The target is vacuolar protein-sorting-associated protein 25, from Diptera.

Target sequence: MTESEFDFPWEYNFPPFFTIQKHAETRKQQFLRWKELILAYAKHKNQAIININDESELFHNNKINRTLDRESREMILNELCNSSNAARVNKNTGTYEIYWLTIEEWSNVIYTYALNSGMTNSVLTFFELLNGDDSKDQEFHQLNEQVFMKALKHLETKGKCEIMEIDGSFGVKFF

Starting minibinder: MKISKEDLKEIRFAILIAGDEEDLKEFIKERRINLSFSEVLRIIDEEYGFEDMIEKYNDDEELAEFLKELIKVIKEE

Here is the predicted structure of the unmutated complex.
Amino acid sequence: MTESEFDFPWEYNFPPFFTIQKHAETRKQQFLRWKELILAYAKHKNQAIININDESELFHNNKINRTLDRESREMILNELCNSSNAARVNKNTGTYEIYWLTIEEWSNVIYTYALNSGMTNSVLTFFELLNGDDSKDQEFHQLNEQVFMKALKHLETKGKCEIMEIDGSFGVKFF
Amino acid sequence: MKISKEDLKEIRFAILIAGDEEDLKEFIKERRINLSFSEVLRIIDEEYGFEDMIEKYNDDEELAEFLKELIKVIKEE
């Protein structure tokens, strides 16, 4: 998908950023920056899944030899869950699904595309929407299918679409 | 030459989490601001007020002590 390196913010190279502040107001500012970093990184990699045990460059800066500890990772990821920017998928493995647009925001982007493209009352496959040439420039192009399904179910509860199975695959009809 | 609004915001954040003068100096050098350390601190103090920050973060004695040291740097130059 992307071959460019992620452009980490300046604080990623500032060693104190990796040690959680003791006091509430400074910790709040530090956590805002970590949440922004996690969301931007997930978006850049088109990676909806982050595991708390990841040894990737997200939580470990090799250049300055700093690692965010696991307790801090959990605190920050749980705050993302509280803001609807993540969900804990598996409590036993520490796996989180990351929503750099919330499920509601994804649902709005998808529905707006359907309206603007004149696709109401027509049945479209998930494959056409996620991988088709017509959606190539859309934010949801190649979105993780589980996240896409959650966004469509949100629309379905509001009567804006109907999810259906077509010849062994999923499709959707927008209203 | 003035410091951008974005650099002011980032330097303020660095002050809040740095814990010592050396880390802060290194950060300022890396941003390539063509001003001395004391000149940068004077501009930050003018924008945000180190004494106001001490009061706002009054439960953080280490930060208060650090901010008082930065005030001394401004006065000594």
């Amino acid at each position: 998908m992307t071959e460019s390196e992620f452009d980490f913010p300046w604080e990623y190279n500032f060693p104190p950023f990796f040690t959680i502040q003791k006091h509430a107001e400074t910790r709040k500012q530090q956590f805002l920056r970590w949440k922004e970093l996690i969301l931007a990184y997930a978006k850049h990699k088109n990676q909806a899944i982050i595991n708390i045990n990841d040894e990737s460059e997200l939580f470990h800066n090799n250049k300055i030899n700093r690692t965010l500890d696991r307790e801090s990772r959990e605190m920050i990821l749980n705050e993302l869950c509280n803001s609807s920017n993540a969900a804990r998928v598996n409590k036993n493995t520490g796996t989180y699904e990351i929503y750099w647009l919330t499920i509601e925001e994804w649902s709005n982007v998808i529905y707006t595309y359907a309206l603007n493209s004149g696709m109401t009352n027509s049945v479209l496959t998930f494959f056409e929407l996620l991988n088709g040439d017509d959606s190539k420039d859309q934010e949801f192009h190649q979105l993780n299918e589980q996240v896409f399904m959650k966004a469509l179910k949100h629309l379905e509860t509001k009567g804006k679409c109907e999810i259906m199975e077509i010849d062994g695959s999923f499709g959707v009809k927008f209203f | 030459m003035k410091i951008s609004k974005e650099d002011l915001k980032e330097i303020r954040f660095a002050i809040l989490i740095a814990g010592d003068e050396e880390d802060l100096k290194e950060f300022i050098k890396e941003r390539r601001i063509n001003l001395s350390f004391s000149e940068v601190l004077r501009i930050i103090d003018e924008e945000y007020g180190f004494e106001d920050m001490i009061e706002k973060y009054n439960d953080d004695e280490e930060l208060a002590e650090f901010l008082k040291e930065l005030i001394k740097v401004i006065k000594e130059e």

All the structures and binding effects here come from computation, not measurement.

The first step puts aspartate in place of the binder's Phe27, serine in place of Arg31 and phenylalanine in place of Tyr57, and predicted binding gets much worse. In the starting design, Phe27 on helix 2 lies against the target's Trp10 and Phe14, Arg31 grazes that tryptophan, and loop residue Tyr57 rests on the target's Glu25 and Thr26. The variant has no reliable placement on the target. A carboxylate against aromatic rings is a plausible culprit, but the replacements can't be separated.

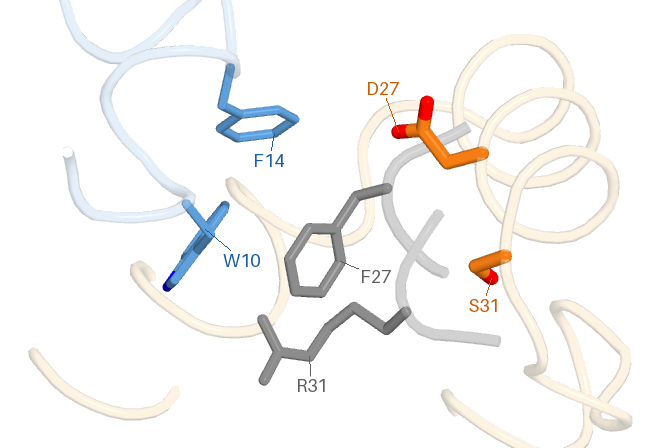
Aspartate at 27 and serine at 31, overlaid on the earlier pose near the target's Trp10 and Phe14, with old side chains gray, new ones orange and target residues blue. Throughout, dashed lines are the polar contacts of just the one model drawn; the discussion ignores those that don't recur across predictions.

Glutamine in place of Glu30, on the binder's helix 2, makes it bind about the same in the model. Neither side chain touches the target consistently, which probably explains why the charge is dispensable. The binder's Phe27 loses contact with the target's Phe14 at no apparent cost, and the starting design remains the incumbent.

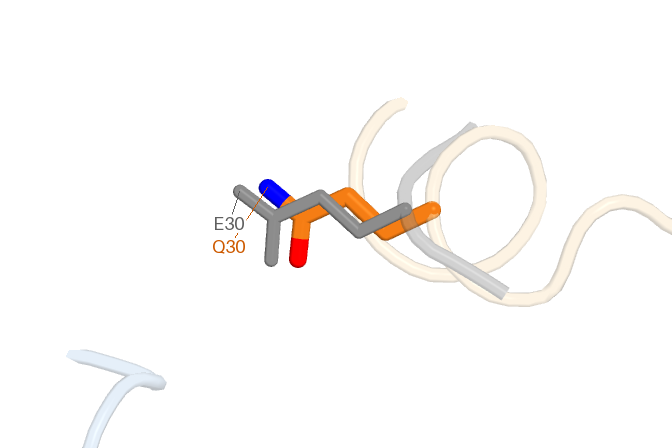
Glutamine in place of Glu30, with no target residue near enough to show.

For histidine in place of the binder's Phe13, proline in place of Phe27 and asparagine in place of Asp60, the computed effect is strongly unfavorable. Phe13, on helix 1, normally nestles among the target's Trp10, Phe17, Gln29, Gln30 and Arg33, while loop residue Asp60 leans on the target's His23. No dependable complex emerges this time. Histidine is more polar than phenylalanine and proline disrupts helices, so either could be responsible.

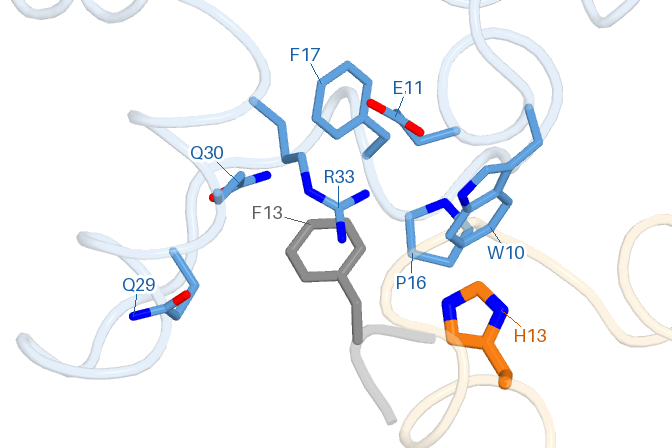
Histidine at 13, overlaid on the earlier pose among the target's Trp10, Phe17, Gln29, Gln30 and Arg33.

With tyrosine in place of Ala14 and valine in place of Ile17, both on the binder's helix 1, the complex is predicted to be far less stable. The alanine sits against the target's Trp10 and Phe14, and the isoleucine reaches the target's Phe14, Pro16, Phe17 and Gln21. The variant's position is too uncertain to read contacts from. Tyrosine may crowd a space suited to a methyl group, or valine may leave a gap.

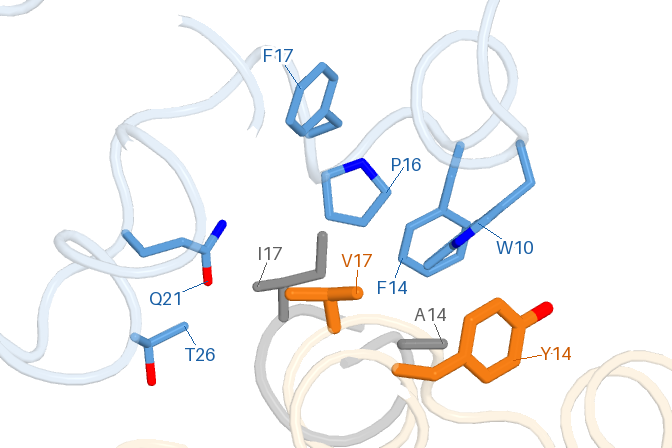
Tyrosine at 14 and valine at 17, with the target's Trp10, Phe14, Pro16 and Phe17.

When it comes to tyrosine in place of the binder's Phe27, expected binding stays about where it was. The new ring covers the target's Trp10 and Phe14 as the old one did, so the hydroxyl seems tolerated without adding anything. The incumbent keeps its phenylalanine.

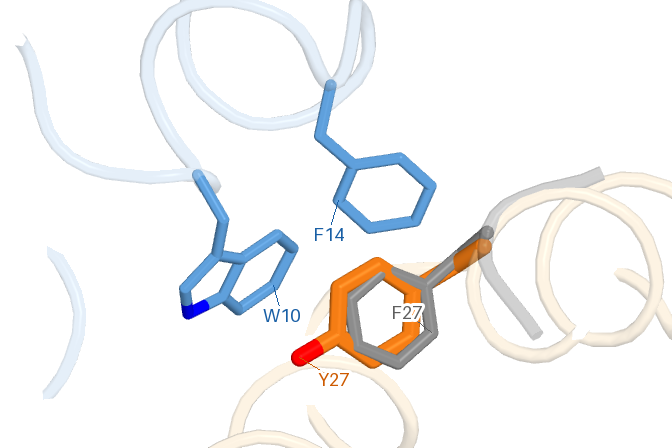
Tyrosine in place of Phe27, beside the target's Trp10 and Phe14.

Isoleucine in place of the binder's Asp23, lysine in place of Asp59 and tyrosine in place of Asp60 make it bind much as before, by prediction. On helix 2, Ile23 adds the target's Pro16 to the aspartate's contact with the target's Phe14. In the loop, Tyr60 touches the target's Lys22 as well as His23, but Lys59 gives up a backbone hydrogen bond to that histidine, and the binder's Tyr57 shifts onto it from the target's Glu25 and Thr26. Gains and losses may be cancelling, and none of these replacements is kept.

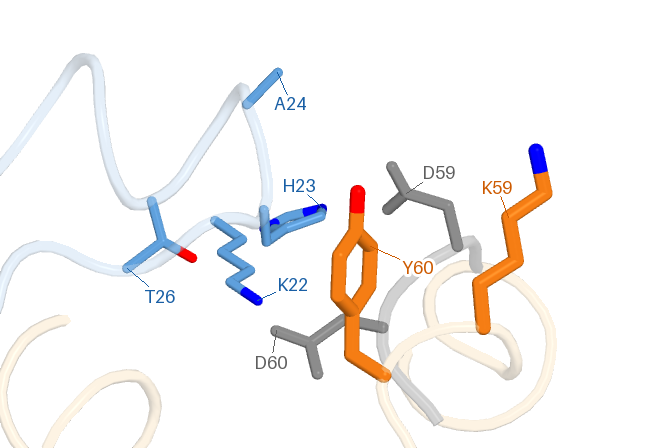
Tyrosine at 60 and lysine at 59, near the target's Lys22, His23 and Thr26.

The modelled effect of alanine in place of the binder's Phe13 is heavily unfavorable. A methyl group can't span the space from the target's Trp10 and Phe17 to Arg33, and the binder no longer settles convincingly anywhere. Since this replacement comes alone, it is good evidence that the ring anchors the interface.

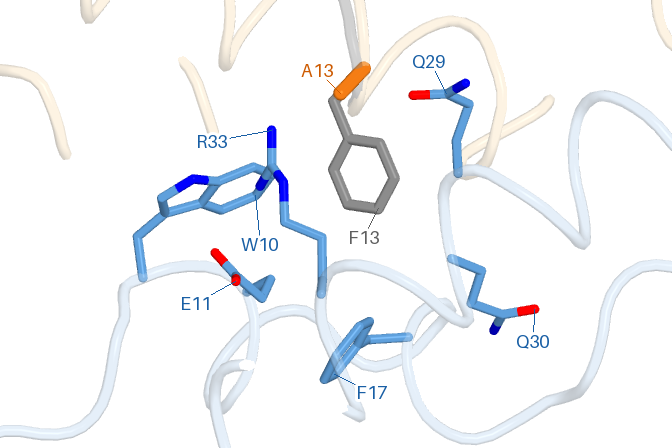
Alanine at 13, overlaid on the earlier pose near the target's Trp10, Phe17 and Arg33.

Following the introduction of glutamate in place of the binder's Gly19, the computed complex is more stable. The glycine, in the loop after helix 1, has no lasting contact with the target, whereas glutamate lies against the target's Pro16. Its methylene groups probably supply a little packing while the charged tip stays solvated. This variant becomes the incumbent.

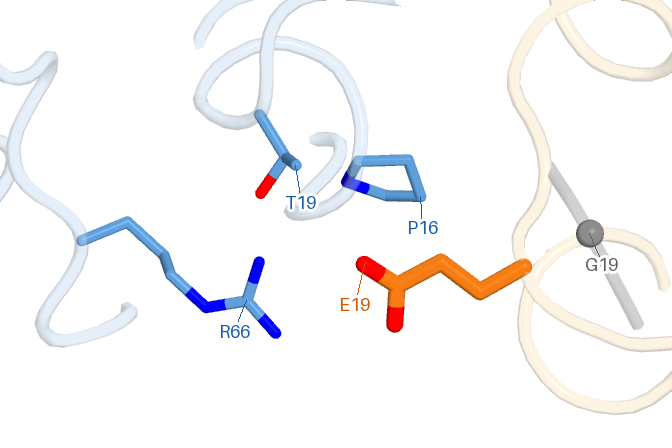
Glutamate in place of Gly19, with the target's Pro16, Thr19 and Arg66.

Now, with asparagine in place of the binder's Asp23, predicted binding gets worse. In the incumbent the aspartate touches the target's Phe14 and Pro16, but asparagine keeps only Phe14. Farther off, the binder's Tyr57 trades the target's Thr26 for His23. The lost packing could account for the drop, though that is a thin explanation for side chains so alike in shape. Aspartate stays for now.

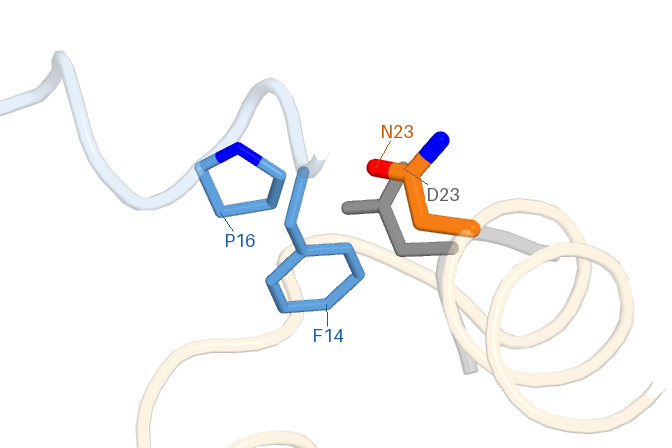
Asparagine in place of Asp23, near the target's Phe14 and Pro16.

Tyrosine in place of the binder's Asp60, this time alone, makes it bind better in the model. Where aspartate only rests on the target's His23, tyrosine also reaches Thr26 and hydrogen bonds to Gln21 on the target. That extra reach seems to outweigh a lost salt bridge between the binder's Glu62 and the target's Lys22. The hydrogen bond was absent when Tyr60 came with other replacements, so context appears to matter. Tyr60 joins Glu19 in the incumbent.

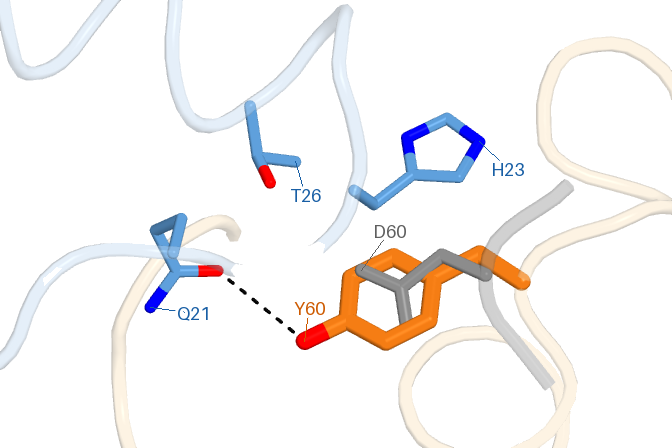
Tyrosine in place of Asp60, with the target's Gln21, His23 and Thr26.

For lysine in place of the binder's Phe13, the predicted effect is severely unfavorable, and no trustworthy binding arrangement is found. Lysine has length but no flat face to offer the target's Trp10 and Phe17, and it would bring a positive charge near the target's Arg33. Taken with the alanine and histidine variants, this suggests the site needs a large hydrophobic ring.

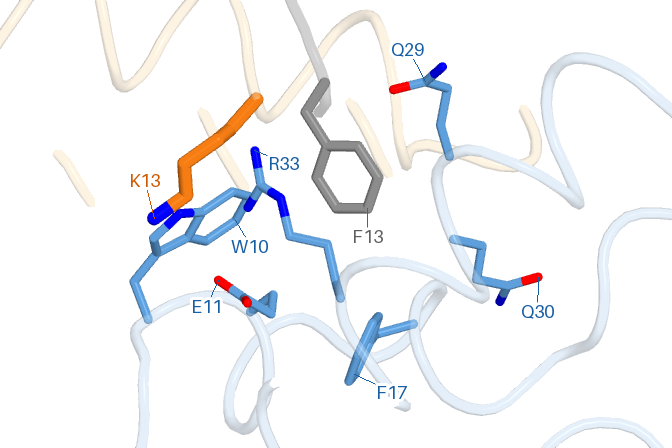
Lysine at 13, overlaid on the earlier pose near the target's Trp10, Phe17 and Arg33.

After aspartate goes in place of the binder's Glu10 and asparagine in place of Asp23, the complex is expected to be more stable. On helix 1, the shorter acid keeps the salt bridge to the target's Arg33 and the packing on Trp10, though it loses the hydrogen bond to that tryptophan and still sits near the target's like-charged Glu11. The binder's Asp7 and Ile11 now touch the tryptophan instead of its Phe13 and Ala14, and its Lys9 gains a backbone hydrogen bond with the target's Arg33. Asn23 again misses the target's Pro16. Its earlier showing makes Asp10 the likelier source of the gain, but Asp10 is not tested alone. Both replacements carry forward.

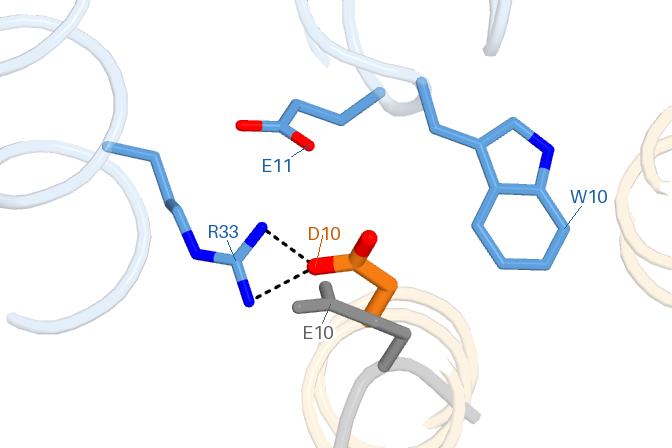
Aspartate in place of Glu10, with the target's Trp10, Glu11 and Arg33.

As for leucine in place of the binder's Arg31, computed binding gets worse. In the incumbent, this helix 2 arginine lies against the target's Trp10, while leucine makes no sustained contact. The binder's Phe13 and Ala14 return to the tryptophan, but its Lys9 loses the backbone bond with the target's Arg33. A long, positively charged side chain probably suits the indole ring better than a shorter, branched one, and arginine stays.

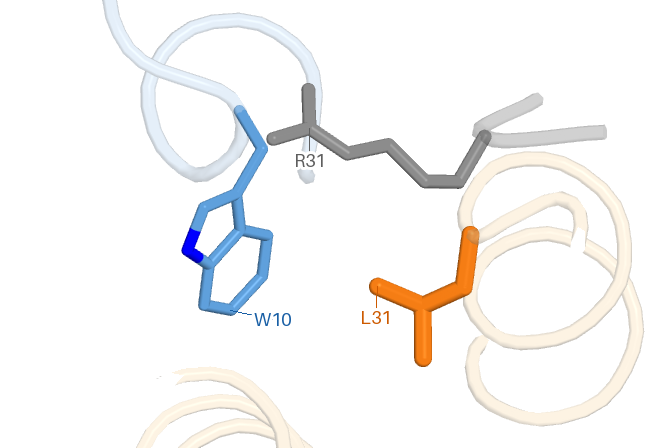
Leucine in place of Arg31, near the target's Trp10.

Isoleucine in place of Leu63, on the binder's helix 5, is predicted to make it bind far worse. Leucine only brushes the target's Thr26, isoleucine touches the target's His23, and the contacts around the target's Trp10 and Arg33 shift much as in the previous step. None of that explains so large a loss. A beta-branched side chain may fit the binder's own helix poorly, and the replacement is dropped.

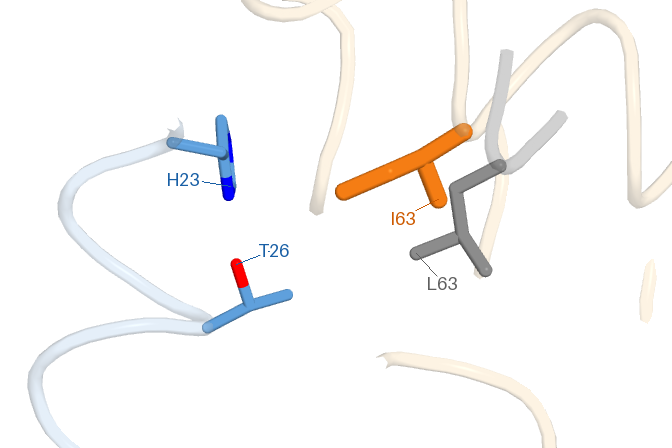
Isoleucine in place of Leu63, near the target's His23 and Thr26.

The computed effect of phenylalanine in place of the binder's Glu19 is very unfavorable. The ring leaves the target's Pro16 and only skims Gln21, while the binder's Asp7 and Ile11 come off the target's Trp10. A new backbone hydrogen bond from the binder's Ile17 to the target's Gln21 doesn't rescue it. Glycine also lacked the proline contact, so the bulky ring may additionally disturb the loop. Glutamate stays.

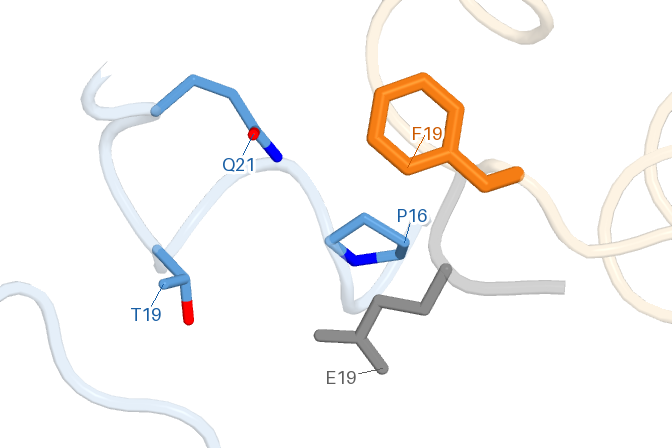
Phenylalanine in place of Glu19, with the target's Pro16, Thr19 and Gln21.

With proline in place of the binder's Glu30 and tryptophan in place of Tyr60, the modelled complex is much less stable. Tryptophan still covers the target's His23 and Thr26 but loses the hydrogen bond to Gln21. Proline gives up only faint contacts with the target's Trp10 and Asn13, yet the nearby binder residue Phe27 loses a backbone hydrogen bond to that tryptophan. Distortion of helix 2 would fit, though Trp60 can't be cleared. The incumbent is unchanged.

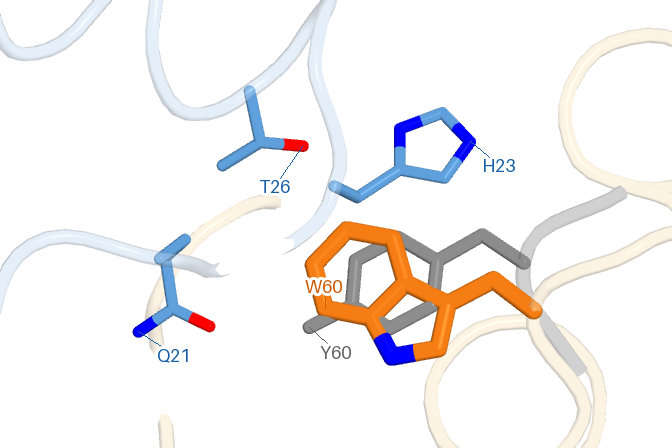
Tryptophan in place of Tyr60, with the target's Gln21, His23 and Thr26.

When it comes to methionine in place of the binder's Phe27, lysine in place of Arg31 and asparagine in place of Tyr60, predicted binding gets better. Methionine keeps the packing on the target's Trp10 and Phe14, though not the backbone hydrogen bond or a contact with the target's Glu11, and lysine stays on the tryptophan. Asn60 retains only the target's His23, so the bond to Gln21 is evidently not essential. Meanwhile the binder's Ala14 returns to the target's Trp10, its Leu16 meets Gln29, and its Asp59 regains the backbone bond to His23. Flexible side chains may let the helices seat better, but no single replacement can be credited. All three are kept.

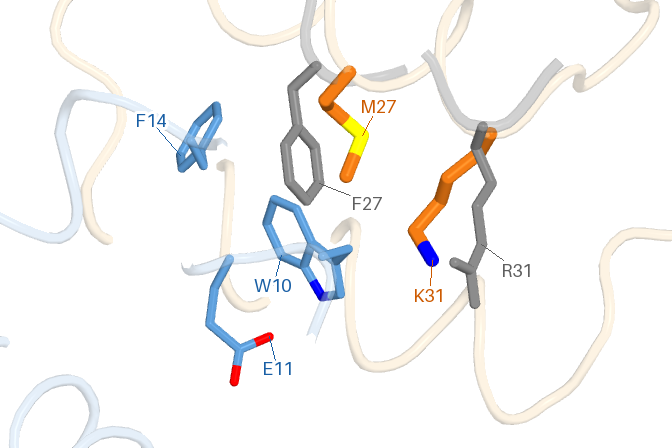
Methionine at 27 and lysine at 31, with the target's Trp10, Glu11 and Phe14.

That variant is the best overall, with a confidently modelled interface and far better predicted binding than the start. It differs from the starting binder by Asp10, Glu19, Asn23, Met27, Lys31 and Asn60.

Final sequence: MKISKEDLKDIRFAILIAEDEENLKEMIKEKRINLSFSEVLRIIDEEYGFEDMIEKYNDNEELAEFLKELIKVIKEE

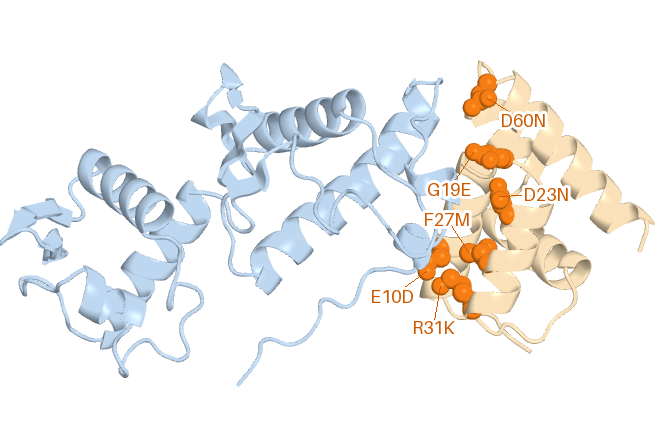
The whole final complex, with the target pale blue, the binder pale orange and the side chains that differ from the start as orange spheres.

The predictions favor a binder that covers the target's Trp10, Phe14, Pro16 and Phe17 with well-fitted hydrophobic side chains. Phenylalanine at binder position 13 is the clearest requirement, flanked by small Ala14 and larger Ile17, which were only changed together. Position 27 accepts phenylalanine, tyrosine or methionine. Around that core, the better designs have an acid at 10 pairing with the target's Arg33, glutamate at 19 against its Pro16, and arginine or lysine at 31 along its Trp10.

At the target's His23, the models favor keeping the hydrogen bond from the binder's Asp59, with tyrosine or asparagine workable at 60 depending on the rest of the design. They argue against a small or charged residue at binder position 13, phenylalanine at 19, leucine at 31 and isoleucine at 63. Less certainly, since these came with other replacements, they also count against aspartate at 27 and proline in helix 2.